Side-chain replacements in a minibinder against a YopX domain protein

The starting design is a 77-residue minibinder that lays two helices across the strands of its target, a YopX protein domain-containing protein from Pseudoalteromonas.

Target sequence: MKLIGTFQIQDWQEAPDFSLGKHITFKTAQIKQVYTGDLHGQSWVKYQLVYDESGNAQFNGVEFIDGIFKDTVCKLTLMHTGKFVDGIASSQFTVIACEPFTQLKNTNGKFTSASEGKAQYQIGE

Starting design: SRRRMLEELRAYGARIIRILRREPGKTKEEIAEEAARLLEAARIAANSEAAEEGADTITDEEFEEIVREVEEAVRRN

The two are predicted to dock like this:
């Protein structure tokens, strides 16, 4: 079972910067996103991010999705490991919970930014 | 067109209500709240596409009316 589509950032709020030394900046982000494609709905994300001097970043975090798939309410929890390199955001994630499609639990997925504020996603395999 | 976008959003609202009613244990208030969130996501996606094409977007007032219609439909049944 595989879900494909697009999400876009609705709202991105970052906490104040915290720097460790001169070369590394830690941030946290709370993000709201909108899903279209196979999954229609909204998500809420919490990331922690580490930026280098070039503005590239590594991040991880958790996402909760509340949407519709196949005329059924579908709720997912994802665990992300991702990077922001040369203006491109990407993540590989694990589905740590999915209701009612429990066959997606412990499967993997990914997203890659497609345009400003938008990304293509693939959930499951 | 904006008129077509509004018609599609209303149809989606009716579909959402039918889907949410299948879930046991939800109150009418919960159904209305979840429907409003799903409609908001659909509005945001539709407005993003319209804006990229230079077309008119769904206004706050138009969206609020659709949400009110959905809330009334939820209460009716």
């Amino acid at each position: 079972m595989k879900l494909i589509g697009t999400f876009q950032i609705q709202d991105w709020q970052e906490a104040p910067d915290f720097s460790l030394g001169k070369h590394i900046t830690f941030k946290t982000a709370q993000i709201k996103q909108v899903y279209t494609g196979d999954l229609h709905g909204q998500s809420w994300v919490k990331y922690q991010l580490v930026y280098d001097e070039s503005g590239n970043a590594q991040f991880n975090g958790v996402e909760f999705i509340d949407g519709i798939f196949k005329d059924t309410v579908c709720k997912l929890t994802l665990m992300h490991t991702g990077k922001f390199v040369d203006g491109i955001a990407s993540s590989q994630f694990t589905v740590i919970a999915c209701e009612p499609f429990t066959q997606l639990k412990n499967t993997n997925g990914k997203f890659t930014s497609a345009s400003e504020g938008k990304a293509q996603y693939q959930i499951g395999e | 067109s904006r008129r077509r976008m509004l018609e599609e959003l209303r149809a989606y609202g009716a579909r959402i209500i039918r889907i949410l009613r299948r879930e046991p244990g939800k109150t009418k208030e919960e159904i209305a709240e979840e429907a409003a969130r799903l409609l908001e996501a659909a509005r945001i996606a539709a407005n993003s596409e319209a804006a990229e094409e230079g077309a008119d977007t769904i206004t706050d007032e138009e969206f609020e009316e659709i949400v009110r219609e959905v809330e009334e439909a939820v209460r009716r049944n």

On the binder's first helix, I19 rests against target I68, D71 and T72, while R15 forms a salt bridge with D71 and R22 hydrogen bonds to that residue's backbone. Binder E23, in the following loop, leans on target V73. Along the second helix, E34 lies near the like charge of target D66, L38 meets target I68, A41 covers target V34 and G41, and I44 touches target Q10 and V34. Binder S48 and E52 both engage target K118.

Every structure here, and every gain or loss in binding, is a computational estimate rather than a measurement. Each trial alters the baseline, meaning the best design so far, and its replacements are kept only if they improve on it.

Trial 1 makes the replacement E52→R in the second helix, where the glutamate forms a salt bridge with target K118. For the binder in complex with the target, this is predicted to be an affinity-reducing change. The arginine puts a positive charge beside the lysine, probably turning attraction into repulsion.

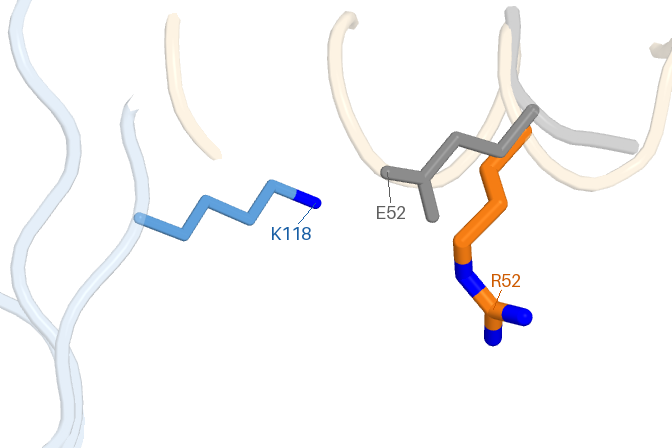
E52→R beside target K118, with the old side chain in gray, the new one in orange and the target in blue. Here and below, any dashes link polar atoms that lie close in one sampled model; the description keeps to bonds found in a majority of the models.

Trial 2 pairs E23→Q, in the loop against target V73, with I44→Y, on the second helix against target Q10 and V34. The variant is expected to bind more strongly, and it becomes the baseline. Q23 stays on V73, while Y44 keeps the isoleucine's partners, reaches target Q8 and hydrogen bonds to the backbone of target I9. Binder E34 also no longer sits close to target D66. The ring's wider coverage is a plausible cause, though this trial cannot separate the two replacements.

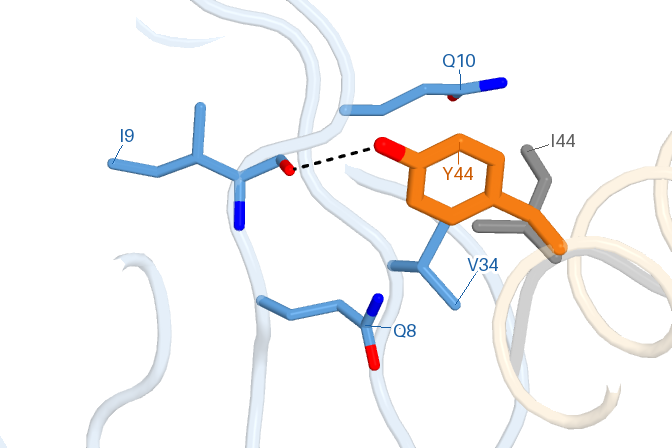
I44→Y with target Q8, I9, Q10 and V34.

Trial 3 tries I19→L, at the first-helix residue that rests on target I68, D71 and T72. The prediction marks it as strongly affinity-reducing. The binder can no longer be placed reliably on the target. Since leucine matches isoleucine in size and hydrophobicity, the site may depend on where the side chain branches.

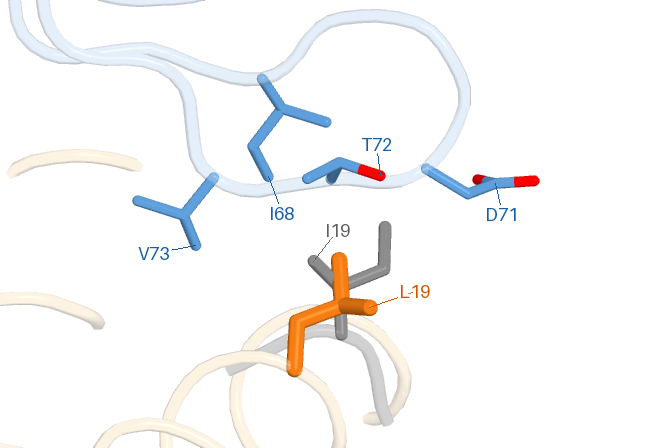
I19→L with target I68, D71, T72 and V73.

Trial 4 introduces A41→I where the second helix lies against target V34. This greatly weakens predicted affinity, and no dependable bound arrangement emerges. Alanine probably lets the helix approach the strands more closely than a bulky, branched residue can.

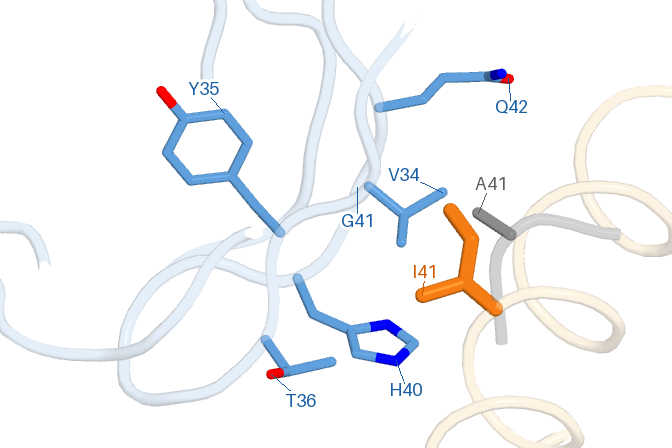
A41→I with target V34, T36, H40 and G41.

Trial 5 combines S48→P and E52→L in the second helix. In the baseline, the serine hydrogen bonds to target Q8 and the glutamate pairs with target K118. The computed consequence is much weaker binding. Neither new residue holds a lasting contact, although binder I16 now meets target I68. Two polar links are gone and proline tends to disrupt helices, so either replacement could be responsible.

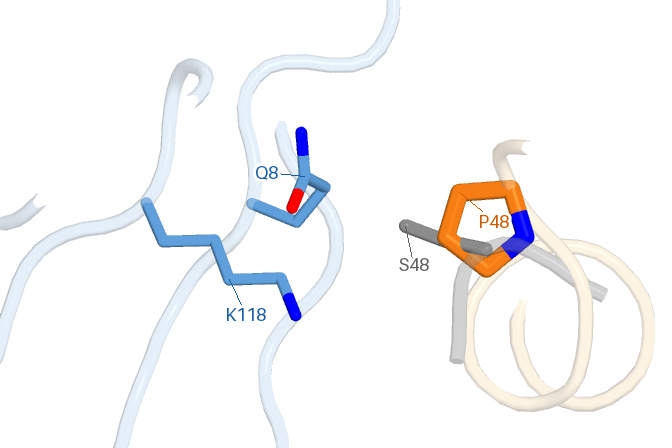
S48→P with target Q8 and K118.

Trial 6 makes L20→F at a first-helix position that only grazes target V73. In the modelled complex, this is a strongly affinity-reducing change. F20 settles against V73, and the bridge from binder R15 to target D71, not steady in the baseline, reappears. However, binder I19 loses target T72, so the ring may be displacing its neighbor.

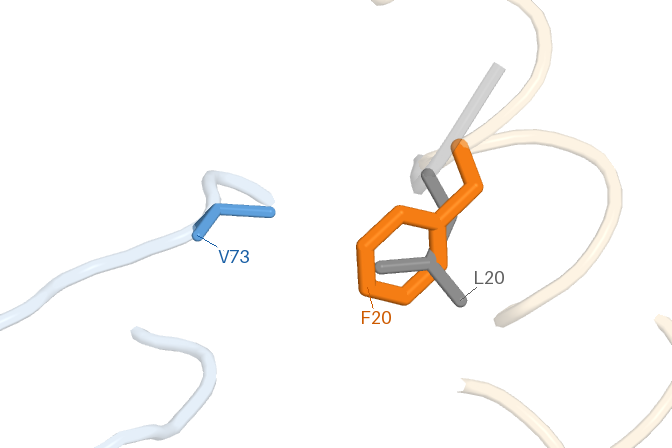
L20→F with target V73.

Trial 7 applies Y44→I and A45→G. The tyrosine contacts target Q8, I9, Q10 and V34, and the alanine brushes target Q8, V34 and T36. The variant is expected to bind more weakly than the baseline. I44 retains only Q10 and V34, and G45 just skims T36. Lost coverage and glycine's flexibility within a helix could both contribute.

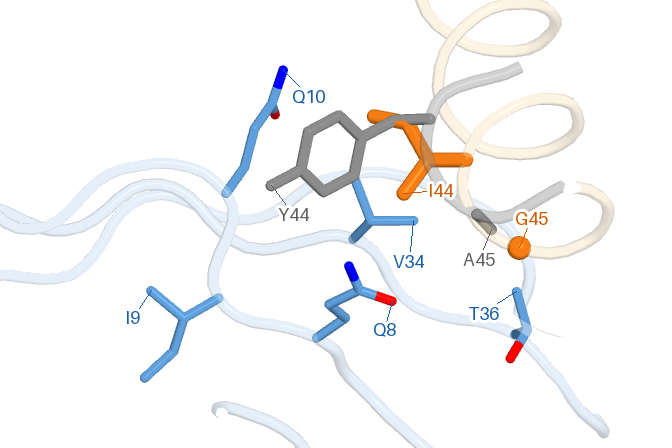
Y44→I and A45→G with target Q8, I9, Q10, V34 and T36.

Trial 8 tests L38→V, where the second helix meets target I68. It is classed as strongly affinity-reducing in the prediction, which leaves the binder's placement uncertain. Valine is shorter than leucine and less suited to helices, so it may fail to reach I68.

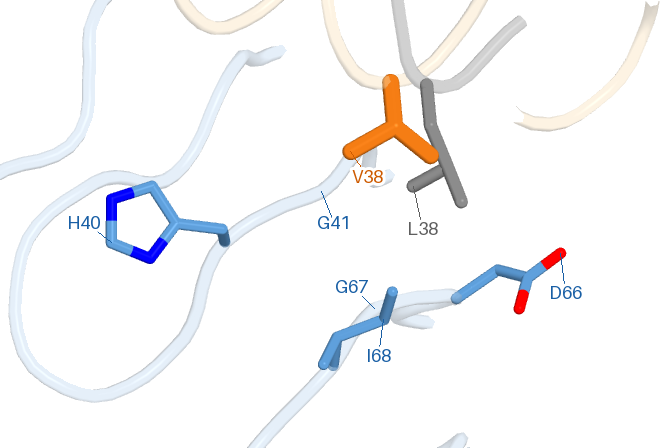
L38→V with target G41, D66, G67 and I68.

Trial 9 makes A41→F at the alanine facing target V34. The replacement sharply lowers computed affinity. No convincing complex forms, as with isoleucine, which again suggests that there is little room here.

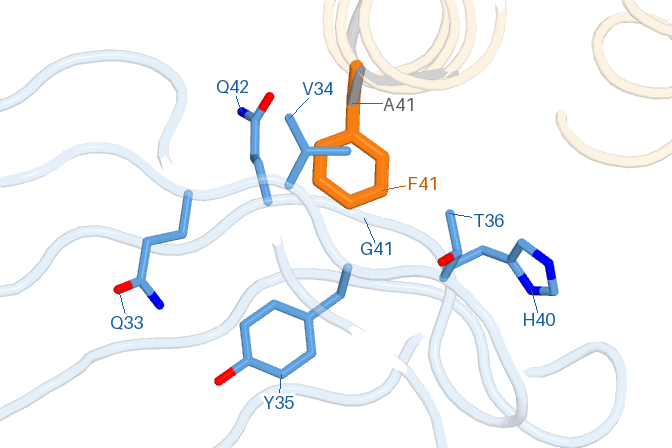
A41→F, laid onto the earlier design's pose, with target V34, T36, H40 and G41.

Trial 10 introduces R37→M, at a second-helix arginine in slight contact with target Q42 and D66. The predicted consequence is weakened binding. M37 lies against target W44, and binder R15 regains its bridge to target D71. These gains do not explain the result, but removing a positive charge near the acidic D66 might.

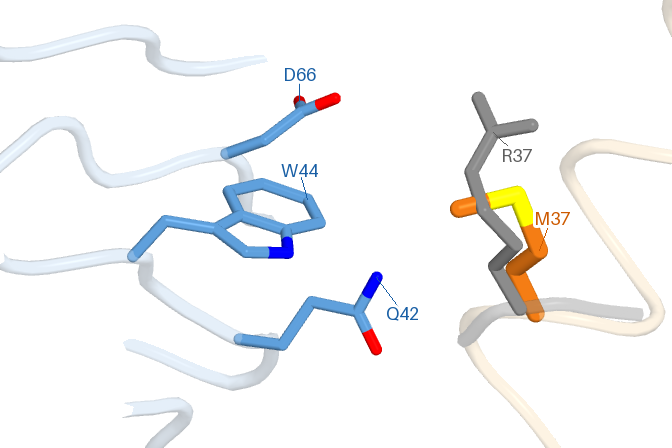
R37→M with target Q42, W44 and D66.

Trial 11 joins I19→F with A45→S. The isoleucine sits on target I68, D71 and T72, while the alanine lightly touches target Q8, V34 and T36. For the complex, the pair is computed to be a strongly affinity-reducing change. The binding mode is too uncertain to assign contacts. The leucine result makes position 19 a suspect, but a cost from the serine cannot be excluded.

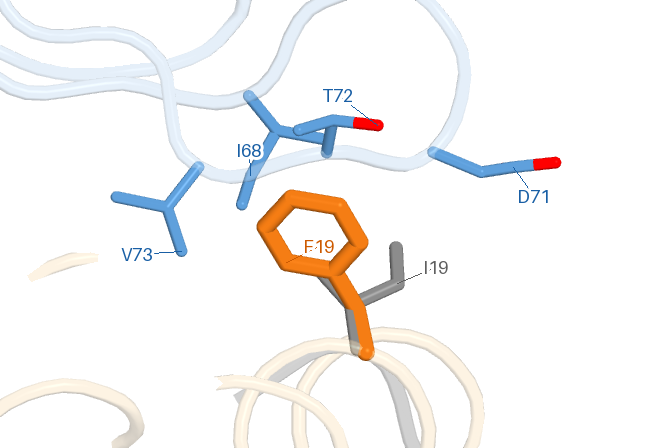
I19→F, laid onto the earlier design's pose, with target I68, D71, T72 and V73.

Trial 12 tries L38→Y at the leucine resting on target I68. The variant is predicted to bind more strongly than the baseline, so Y38 is carried forward with Q23 and Y44. Its ring spreads over target D66, G67 and I68, and it hydrogen bonds to D66. Elsewhere, binder R37 gains a salt bridge to target D66, R15 bridges to target D71, and A41 meets target G41. Tyrosine seems to suit this partly polar patch by offering both a broad face and a hydroxyl group, neither of which valine has.

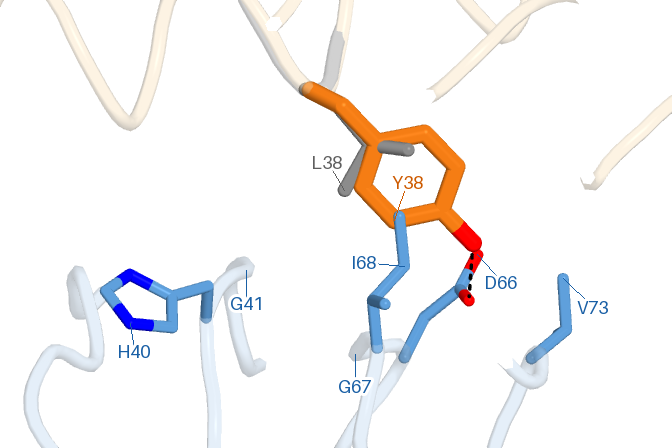
L38→Y with target G41, D66, G67 and I68.

Trial 13 makes Y44→T. In the new baseline, the tyrosine lies across target Q8, Q10 and V34, without its earlier backbone hydrogen bond. The prediction labels this replacement affinity-reducing. T44 keeps Q10 and V34 but loses Q8. Because it is the only replacement, the result supports a contribution from Y44 itself, probably through its longer reach.

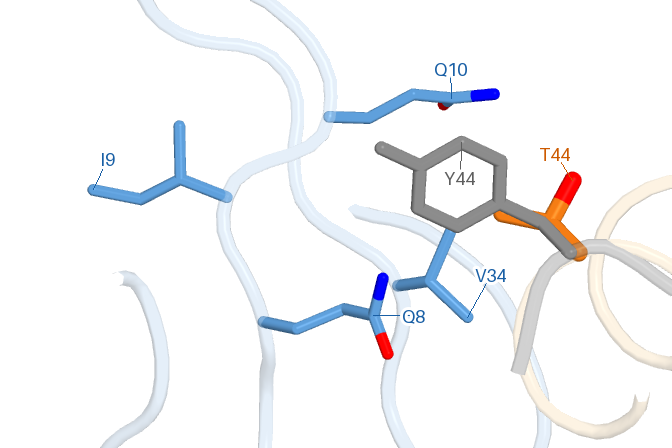
Y44→T with target Q8, I9, Q10 and V34.

Trial 14 combines A45→G, at the alanine skimming target Q8, V34 and T36, with E52→V, at the glutamate paired with target K118. Together they greatly weaken modelled affinity. G45 only brushes V34, and V52 makes marginal contact with K118. The missing salt bridge is a likely cost, and both new residues may also make the helix less stable.

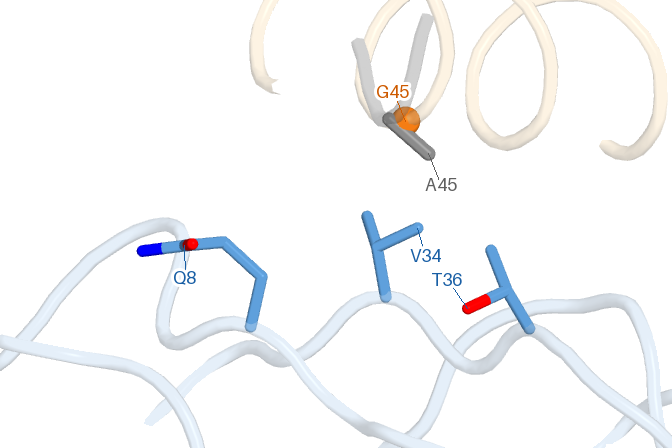
A45→G with target Q8, V34 and T36.

Trial 15 applies Y38→F and Y44→I. Y38 covers target D66, G67 and I68 and hydrogen bonds to D66, while Y44 covers target Q8, Q10 and V34. The expected consequence is weakened binding. F38 keeps the packing and adds target G41, and binder I16 reaches target I68, but the hydrogen bond disappears and I44 misses Q8. Either loss could matter, so the hydroxyl's own value remains open.

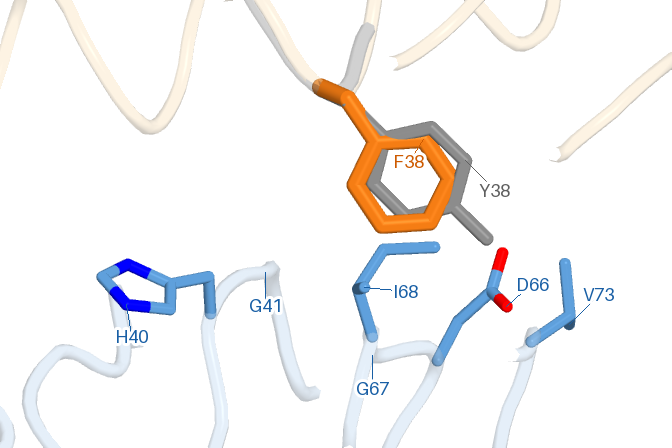
Y38→F with target G41, D66, G67 and I68.

Trial 16 makes R15→A and I16→T on the first helix, where the arginine bridges to target D71 and the isoleucine grazes target I68. In the complex, this is predicted to be a strongly affinity-reducing change. A15 has no lasting partner, while T16 still grazes I68. The lost charge pair may be the cause, though a polar threonine could also loosen the binder's own packing.

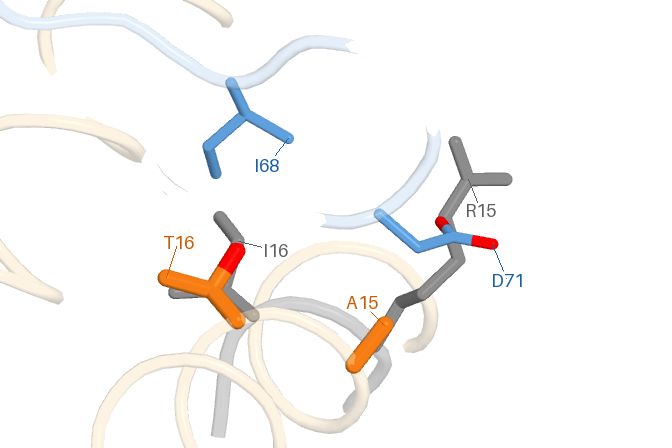
R15→A and I16→T with target I68 and D71.

Trial 17 pairs I16→W, at the edge of target I68, with I19→Q, over target I68, D71 and T72. The variant is expected to bind far more weakly than the baseline. It finds no well-defined position on the target. Crowding by tryptophan and a polar amide against the hydrophobic I68 are both possible reasons.

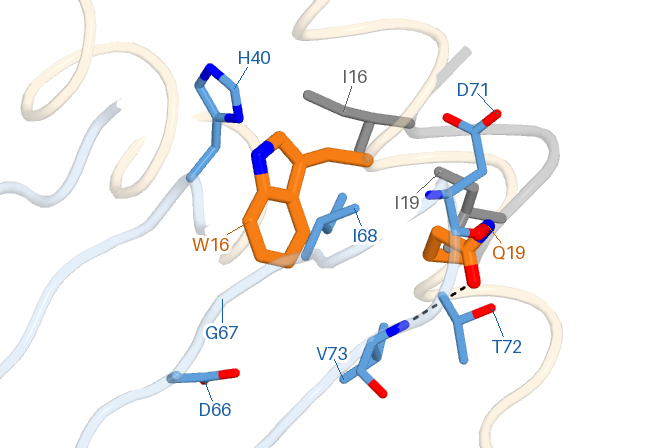
I16→W and I19→Q with target I68, D71, T72 and V73.

Trial 18 introduces I19→M and Y44→H, altering the contact with target I68, D71 and T72 and the one with target Q8, Q10 and V34. The pair sharply lowers predicted affinity, and no trustworthy bound structure results. Flexible methionine may not reproduce isoleucine's shape, and histidine offers a smaller ring than tyrosine, but their effects cannot be told apart.

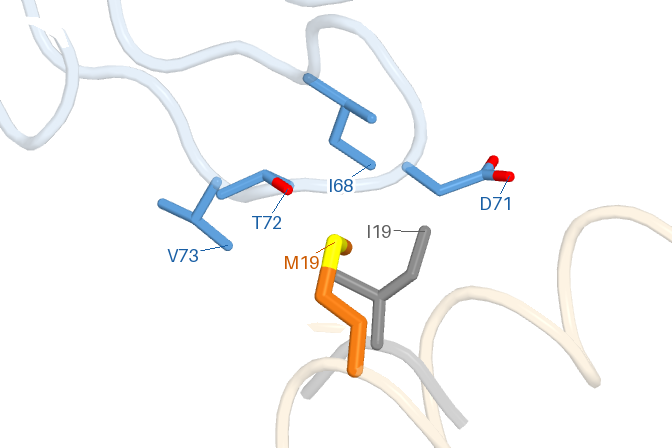
I19→M with target I68, D71, T72 and V73.

Trial 19 tests A41→V, where the alanine now lies on target V34 and G41. The computed consequence is weakened binding. V41 adds target H40, but binder Y44 trades target Q10 for T36, S48 loses its bond to target Q8, and E52 loses its bridge to target K118. Binder K26 also comes near the like charge of target K75. Even modest extra bulk appears to shift the helix, consistent with the larger penalties for isoleucine and phenylalanine.

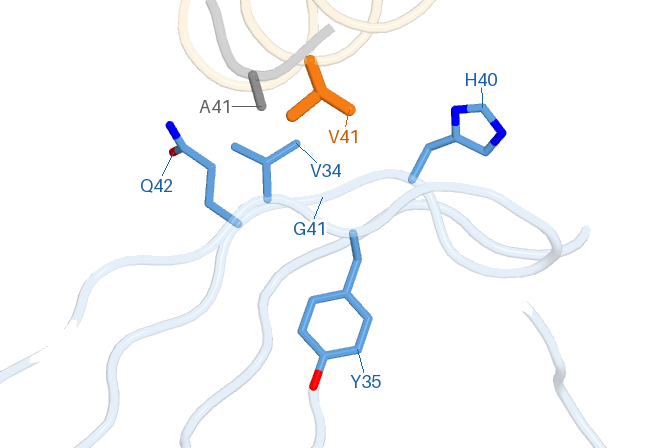
A41→V with target V34, H40, G41 and Q42.

The best design overall is that of trial 12, which carries E23→Q, L38→Y and I44→Y. It is predicted to bind far better than the starting design, and its interface is modelled with confidence.

Final design: SRRRMLEELRAYGARIIRILRRQPGKTKEEIAEEAARYLEAARYAANSEAAEEGADTITDEEFEEIVREVEEAVRRN

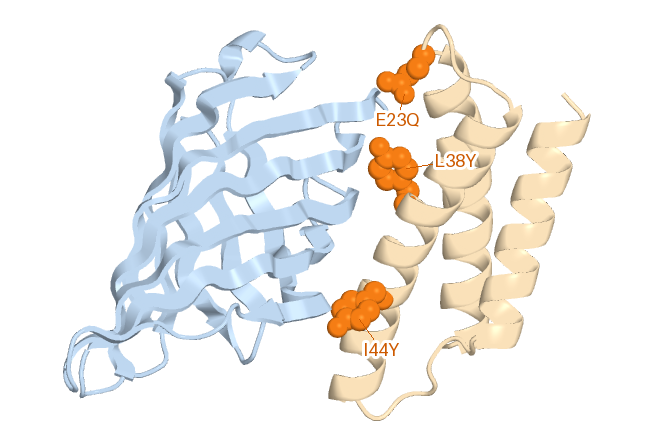
The whole final complex, with the target in pale blue, the binder in pale orange and the side chains that differ from the start as orange spheres.

Against this target, the predictions favor a second helix with two tyrosines flanking a small residue. Y38 covers target D66 through I68 and hydrogen bonds to D66, Y44 spans target Q8, Q10 and V34, and A41 fits closely against target V34 and G41. On the first helix they favor isoleucine at position 19, where even leucine is a poor substitute. Polar partners surround this core: binder R15 and R22 for target D71, R37 for target D66, S48 for target Q8 and K118, and E52 for target K118. Binder Q23 rests on target V73, though its own benefit is untested.

The predictions argue against added bulk at binder position 41, phenylalanine at 20, short side chains at 38 or 44, and removing or reversing the paired charges. Glycine and proline in the second helix also look unpromising, although they appear only alongside other replacements. An added contact is no guarantee of better predicted binding, especially when it costs contacts the binder already has.